Engineer: The site combines greasy patches with charged side chains and exposed backbone. How does a small helical binder cover the first without stranding polar groups away from water? The target is a bacterial NADPH-dependent 7-cyano-7-deazaguanine reductase.

Target sequence: MKLHENLKALGNAGTVYCYDNPDPALLEAFPSPFSVNELNPAGAIGTIHIECPEFTCLCPLTGQPDFAKIVIDYRPDKLCVESKSLKLYLGSFRMFGEFHEAGVNRICNDLVKLLSPISLTVRGEFTPRGGIPFWPTAEYRSP

Starting 64-residue minibinder: DRYMDLYKPQRIIAVAFFMRNGMTRKEAEKRVDDNREDMLEDIKENPEAYERFLEAVLAAIYNR

Structure prediction before any mutation:
Amino acid sequence: MKLHENLKALGNAGTVYCYDNPDPALLEAFPSPFSVNELNPAGAIGTIHIECPEFTCLCPLTGQPDFAKIVIDYRPDKLCVESKSLKLYLGSFRMFGEFHEAGVNRICNDLVKLLSPISLTVRGEFTPRGGIPFWPTAEYRSP
Amino acid sequence: DRYMDLYKPQRIIAVAFFMRNGMTRKEAEKRVDDNREDMLEDIKENPEAYERFLEAVLAAIYNR
């Protein structure tokens, strides 16, 4: 692996040039087929479950990576999230320093702003450090 | 040593993280070096996760 040689340039430049600032503008949405009568004549209620097993961000205090599975469940109203854009958005946290609870809350708020869903839940299943599992959940329901 | 091969690039990443957040190189190196033993212990606990993380960092550098 040539990892050390490639990373020397990063250290000298003083900046990591990968995704290091979460950007909700990366998220894209498309019309939910559950809300289009021609695509949903029976009136099925759509619910969507997404697991994102390789989420990473950095501990603000130590710069060590924190690893998690992000679990998203939502009932769409008019919009569904486009899956490649979600992958890019979650990847934008990789070099960003944020605490577990704040990261889960931010993901929930950003998705709610994009989708205006009937309901949405985001859970971060963070890998234990020192034996304590830490699984914050943020939940939204529309009025 | 497998763990030192993972630690060296992790040190570079952590130093860059603190410098991007406003520290001088000297300050960032001290902060990261003061945390050396905890970082090594974390790497030993899950070396495969660190390998995947480092591969993703390299891929992001080239796919910018």

Analyst: All structures and outcomes here are computed predictions, plausible but unmeasured. The binder's first and third helices supply most of the hydrophobic contact, and its second lies near target Thr62 and Gln64. Each candidate edits the running best, initially the starting design.

Engineer: What does Lys8Glu+Phe18Tyr do?

Analyst: It is predicted to bind worse and is dropped. In the binder's first helix, Lys8 has no stable partner, while Phe18 rests against target Leu61, Thr62 and Gly63. The candidate cannot be placed reliably, so neither the reversed charge nor the added hydroxyl can be singled out.

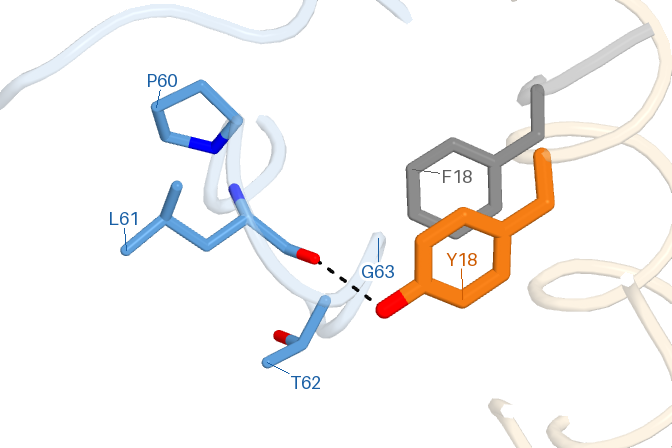
Phe18Tyr beside target Pro60 to Gly63, with the old side chain gray, the new one orange and target residues blue. Dashes in these pictures mark polar contacts in a single prediction; the discussion ignores those that don't recur across predictions.

Engineer: And Phe18His+Asn35Glu?

Analyst: This comes out far behind in the prediction and is discarded. Again, its position on the target is uncertain. Binder Asn35, in the second helix, normally touches target Thr62 and hydrogen-bonds to Gln64. Adding charge there or polarity at binder position 18 might disrupt the hold on that loop.

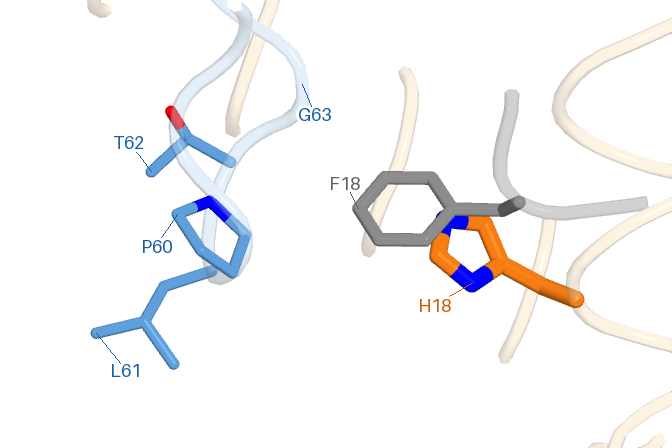
Phe18His, laid onto the earlier design's pose, near target Pro60 to Gly63.

Engineer: What about Leu58Trp+Tyr62Leu, in the third helix?

Analyst: The predicted effect is about neutral, so the starting design stays. Leu58 touches target Leu3, whereas tryptophan meets target Asn6. Leucine at binder position 62 loses the tyrosine's hydrogen bond to Asn6. New contacts from binder Ile12 and Ile13 to target Leu10 may compensate.

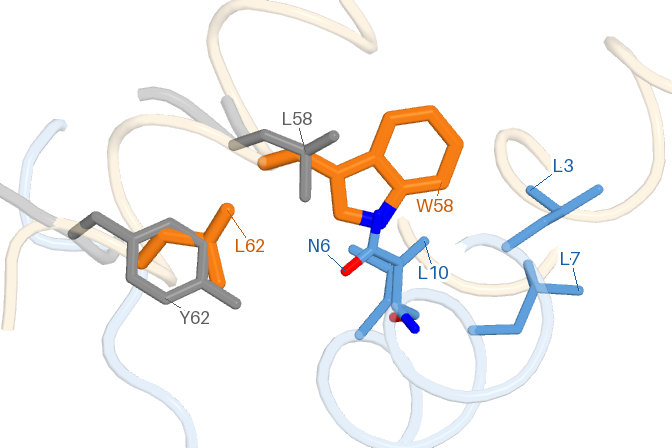
Leu58Trp+Tyr62Leu with target Leu3, Asn6, Leu7 and Leu10.

Engineer: How does Pro9Ala+Ala49Arg fare?

Analyst: It is predicted to bind better and becomes the running best. Binder Ala9 keeps proline's contact with target Leu3 and adds His4. Alanine also restores a backbone NH, which may steady the first helix. In the third helix, Arg49 touches target Phe67, as the alanine does. Either edit could supply the gain.

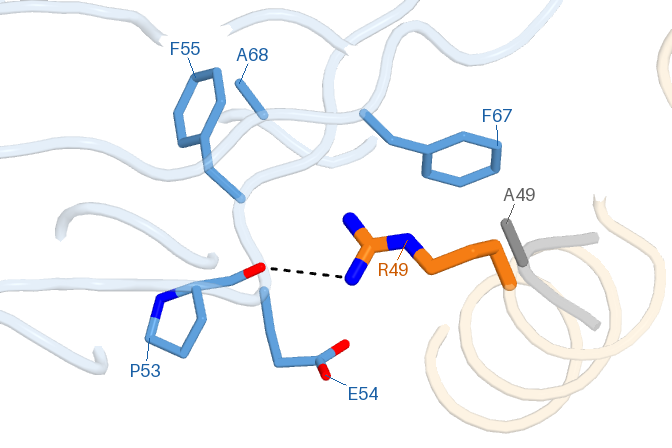
Ala49Arg near target Glu54, Phe55 and Phe67.

Engineer: What happens with Ala9Phe?

Analyst: It comes out level in the prediction, and Ala9 stays. The ring keeps target Leu3 and reaches Leu7 and Leu10, but it and two binder neighbors lose touch with target His4. The extra bulk seems to trade one set of contacts for another.

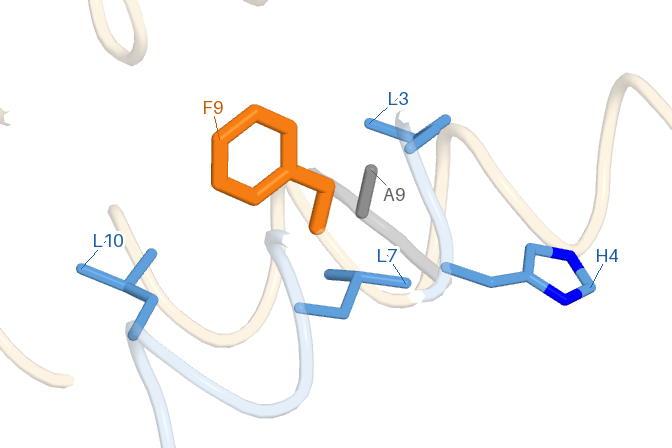
Ala9Phe among target Leu3, His4, Leu7 and Leu10.

Engineer: And Phe18Leu+Asn46Gln?

Analyst: This is expected to be a stronger binder and is carried forward. Leu18 retains only target Thr62 from the ring's contacts. In the binder loop before the third helix, Asn46 only grazes target Thr127, while the longer glutamine hydrogen-bonds to it and lies against target Phe67. That reach may help, though the edits are not separated.

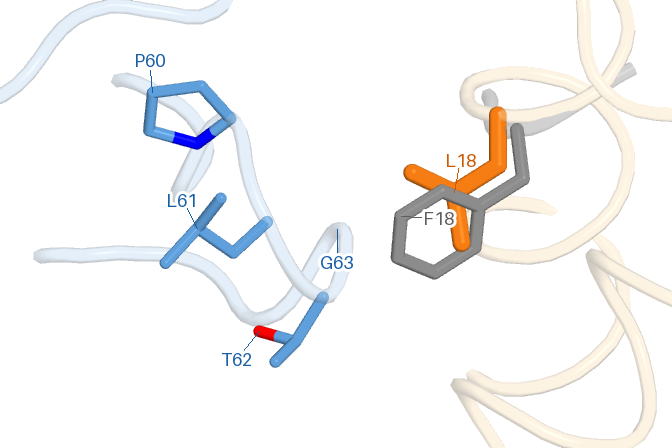
Phe18Leu beside target Pro60 to Gly63.

Engineer: What does Arg25Met change?

Analyst: Predicted binding is essentially unchanged, and the edit is not kept. Arg25, in the binder's second helix, hydrogen-bonds to the backbone of target Gly11. Methionine finds no lasting partner, so that bond appears dispensable, perhaps because water can replace it.

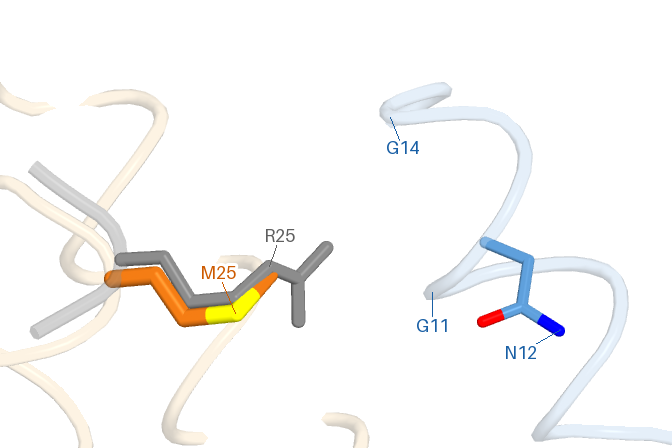
Arg25Met near target Gly11, Asn12 and Gly14.

Engineer: How about Asp42Glu+Ala56Arg?

Analyst: The predicted effect is negative, so the running best stands. Asp42, in the binder's second helix, brushes target Gln64, Pro65, Phe67, Pro128 and Arg129; glutamate instead makes a salt bridge with Arg129. Binder Ala56 touches target Arg94. Arginine there pairs with target Glu54 but puts positive charge beside Arg94. That repulsion is one possible cost, and new salt bridges evidently guarantee nothing.

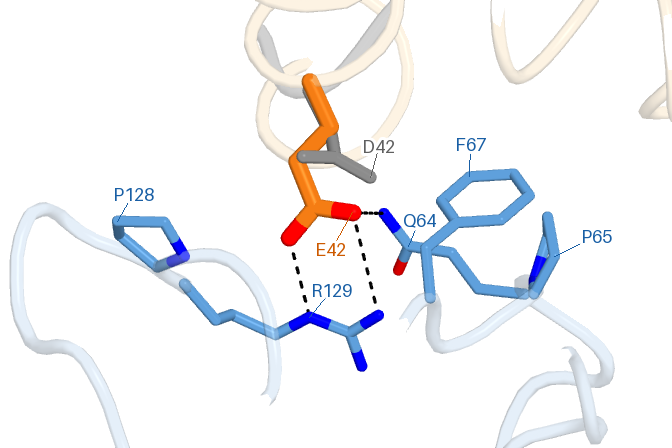
Asp42Glu with target Gln64, Pro65, Phe67, Pro128 and Arg129.

Engineer: And Glu41Asp+Glu45Lys?

Analyst: The prediction is roughly a tie, and neither edit is kept. Both sit in the binder's second helix. Position 41 has no consistent target contact either way, and lysine gives up only Glu45's faint touch on target Pro128. These positions probably face mostly water.

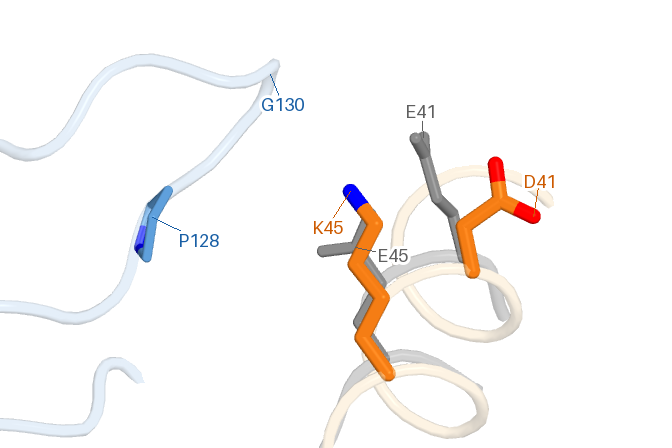
Glu41Asp+Glu45Lys near target Pro128 and Gly130.

Engineer: What about Phe17Leu+Glu45Lys?

Analyst: It is expected to bind about as well, leaving the running best in place. Phe17, in the binder's first helix, covers target Leu58, Pro60, Gly63 and Gly97. Leucine holds only Leu58 and Gly97, while binder Leu18 gains target Leu61, possibly offsetting the loss. Binder Lys45 just skims target Gly131.

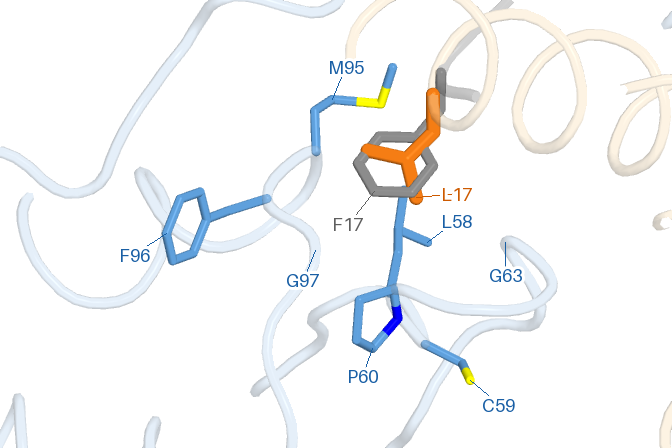
Phe17Leu with target Leu58, Pro60, Gly63 and Gly97.

Engineer: What does Arg49Lys do?

Analyst: It makes no real predicted difference, and arginine stays. Both side chains lie against target Phe67 and Thr127, suggesting that either long, positively charged residue serves in this design.

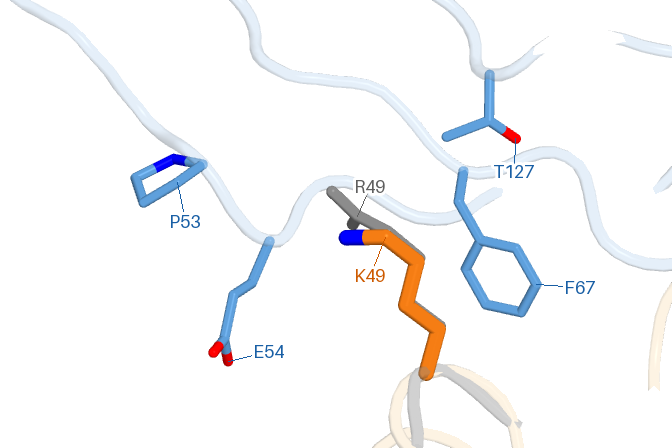
Arg49Lys near target Glu54, Phe67 and Thr127.

Engineer: And Leu18Phe+Asp42Glu?

Analyst: That candidate is predicted to bind worse and is dropped. Phenylalanine regains target Leu61 and Gly63 alongside Thr62, and glutamate again pairs with target Arg129, so these contacts do not explain the loss. Asp42Glu is shared with an earlier setback, making it a suspect, but it never appears alone.

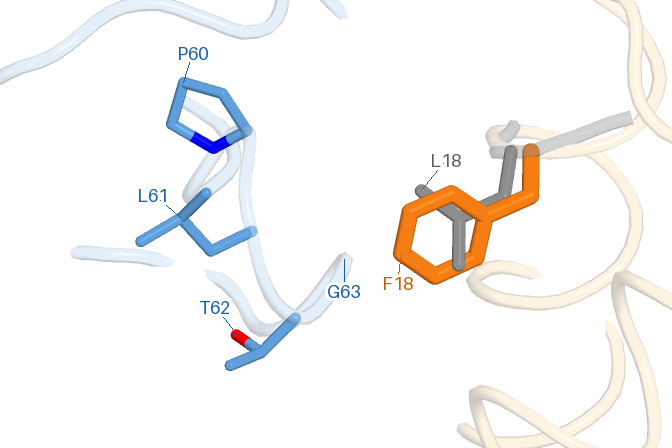
Leu18Phe beside target Pro60 to Gly63.

Engineer: How does Gln46Trp+Tyr50Met fare?

Analyst: It comes out about even in the prediction and is not adopted. Tryptophan loses glutamine's hydrogen bond to target Thr127 and its contact with Phe67, resting on Thr127 and Pro128 instead. In the binder's third helix, Met50 covers target Pro65 and Phe67 as tyrosine does. New hydrogen bonds to target Gln64 and the Glu54 backbone may balance the loss.

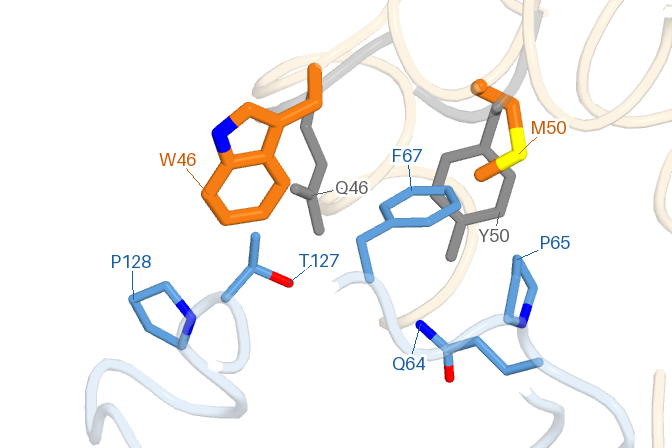
Gln46Trp+Tyr50Met with target Pro65, Phe67, Thr127 and Pro128.

Engineer: What about Phe17Met+Asp42Pro?

Analyst: It is expected to be a much weaker binder and is discarded. Methionine keeps the ring's contacts except target Gly63. Of aspartate's light contacts, proline retains only target Gln64, and binder Gln46 loses its hold on target Phe67 and Thr127. Proline may distort the second helix and displace the following loop, though methionine could contribute too.

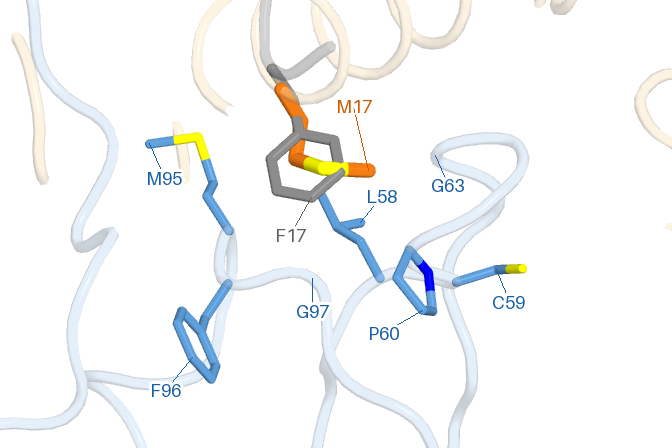
Phe17Met with target Leu58, Pro60, Gly63 and Gly97.

Engineer: And Ile13Leu+Gln46Lys?

Analyst: The predicted effect is negligible, so the running best is unchanged. In the binder's first helix, Leu13 keeps isoleucine's contact with target Leu7 but loses Leu10. Lys46 still touches target Phe67 and Thr127, without glutamine's hydrogen bond. Binder Arg49 gains a salt bridge to target Glu54, which may compensate.

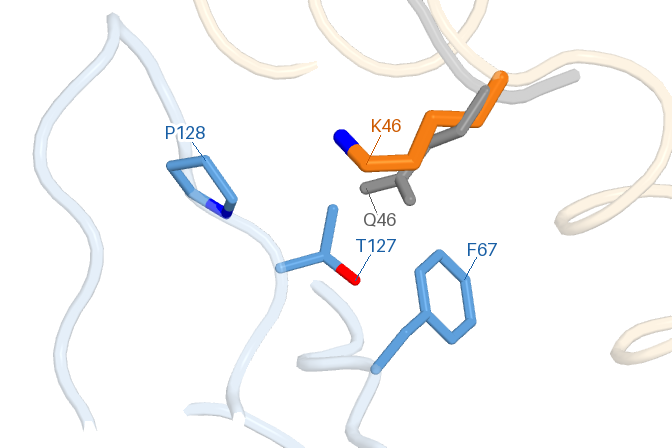
Gln46Lys with target Phe67, Thr127 and Pro128.

Engineer: What happens with Phe53Glu?

Analyst: It comes out ahead in the prediction and becomes the running best. Phe53, in the binder's third helix, lies against target Thr56, Phe67, Arg94 and Met95. Glutamate loses Met95 but still touches Thr56 and Phe67, hydrogen-bonds to Thr56 and forms a salt bridge with Arg94. Binder Arg49 also gains hydrogen bonds to target Thr56 and the Glu54 backbone. The carboxylate probably suits this spot because it satisfies polar groups that the ring merely covers.

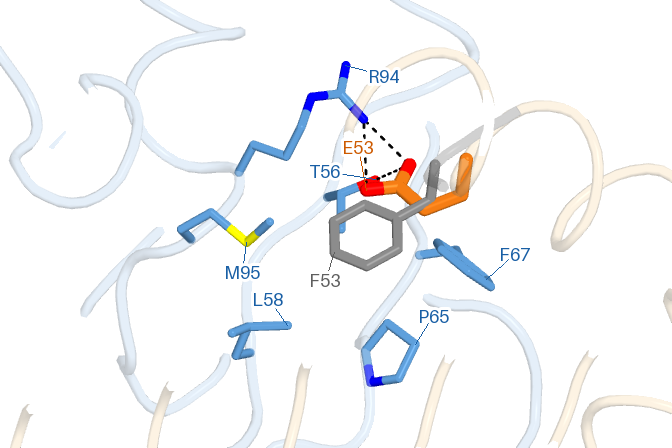
Phe53Glu among target Thr56, Phe67, Arg94 and Met95.

Engineer: Which design is best overall?

Analyst: The one carrying Pro9Ala+Phe18Leu+Asn46Gln+Ala49Arg+Phe53Glu. It is predicted to bind far better than the start, with a confidently modelled interface.

Final sequence: DRYMDLYKAQRIIAVAFLMRNGMTRKEAEKRVDDNREDMLEDIKEQPERYERELEAVLAAIYNR

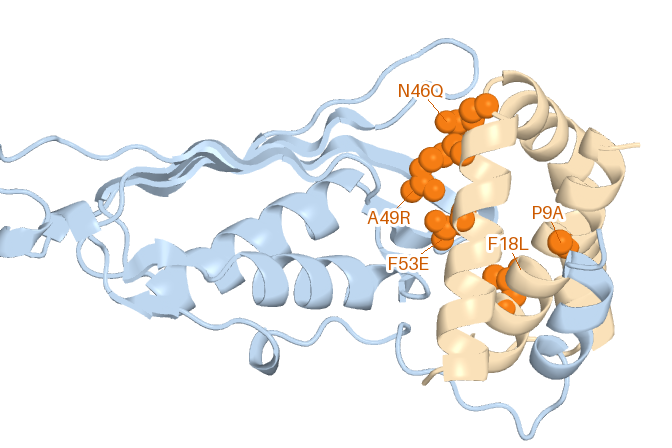
The final complex, with the target pale blue, the binder pale orange and side chains that differ from the start as orange spheres.

Engineer: So what does this target want from a binder?

Analyst: The predictions favor hydrophobic cover alongside matched polar groups. Binder Ala9, Ile12, Ile13, Leu54, Leu58 and Ile61 cover the target helix bearing Leu3, Leu7 and Leu10, where extra bulk brings no gain. Binder Phe17 and Leu18 hold the target stretch from Leu58 to Gly63, with Asn35 bonding to target Gln64. Binder Tyr50 covers target Pro65 and Phe67, and nonpolar alternatives at binder positions 17 and 50 can be tolerated.

The clearest single preference is glutamate at binder position 53, facing target Thr56 and Arg94. Nearby, long side chains at binder positions 46 and 49 lie along target Phe67, with glutamine and arginine adding hydrogen bonds. Binder positions 25, 41 and 45 appear permissive.

The cautions all come from paired edits and are less certain. The predictions favor keeping Asp42 over glutamate or proline, and avoiding polar rings at binder position 18, negative charge at binder positions 8 and 35, and positive charge beside target Arg94.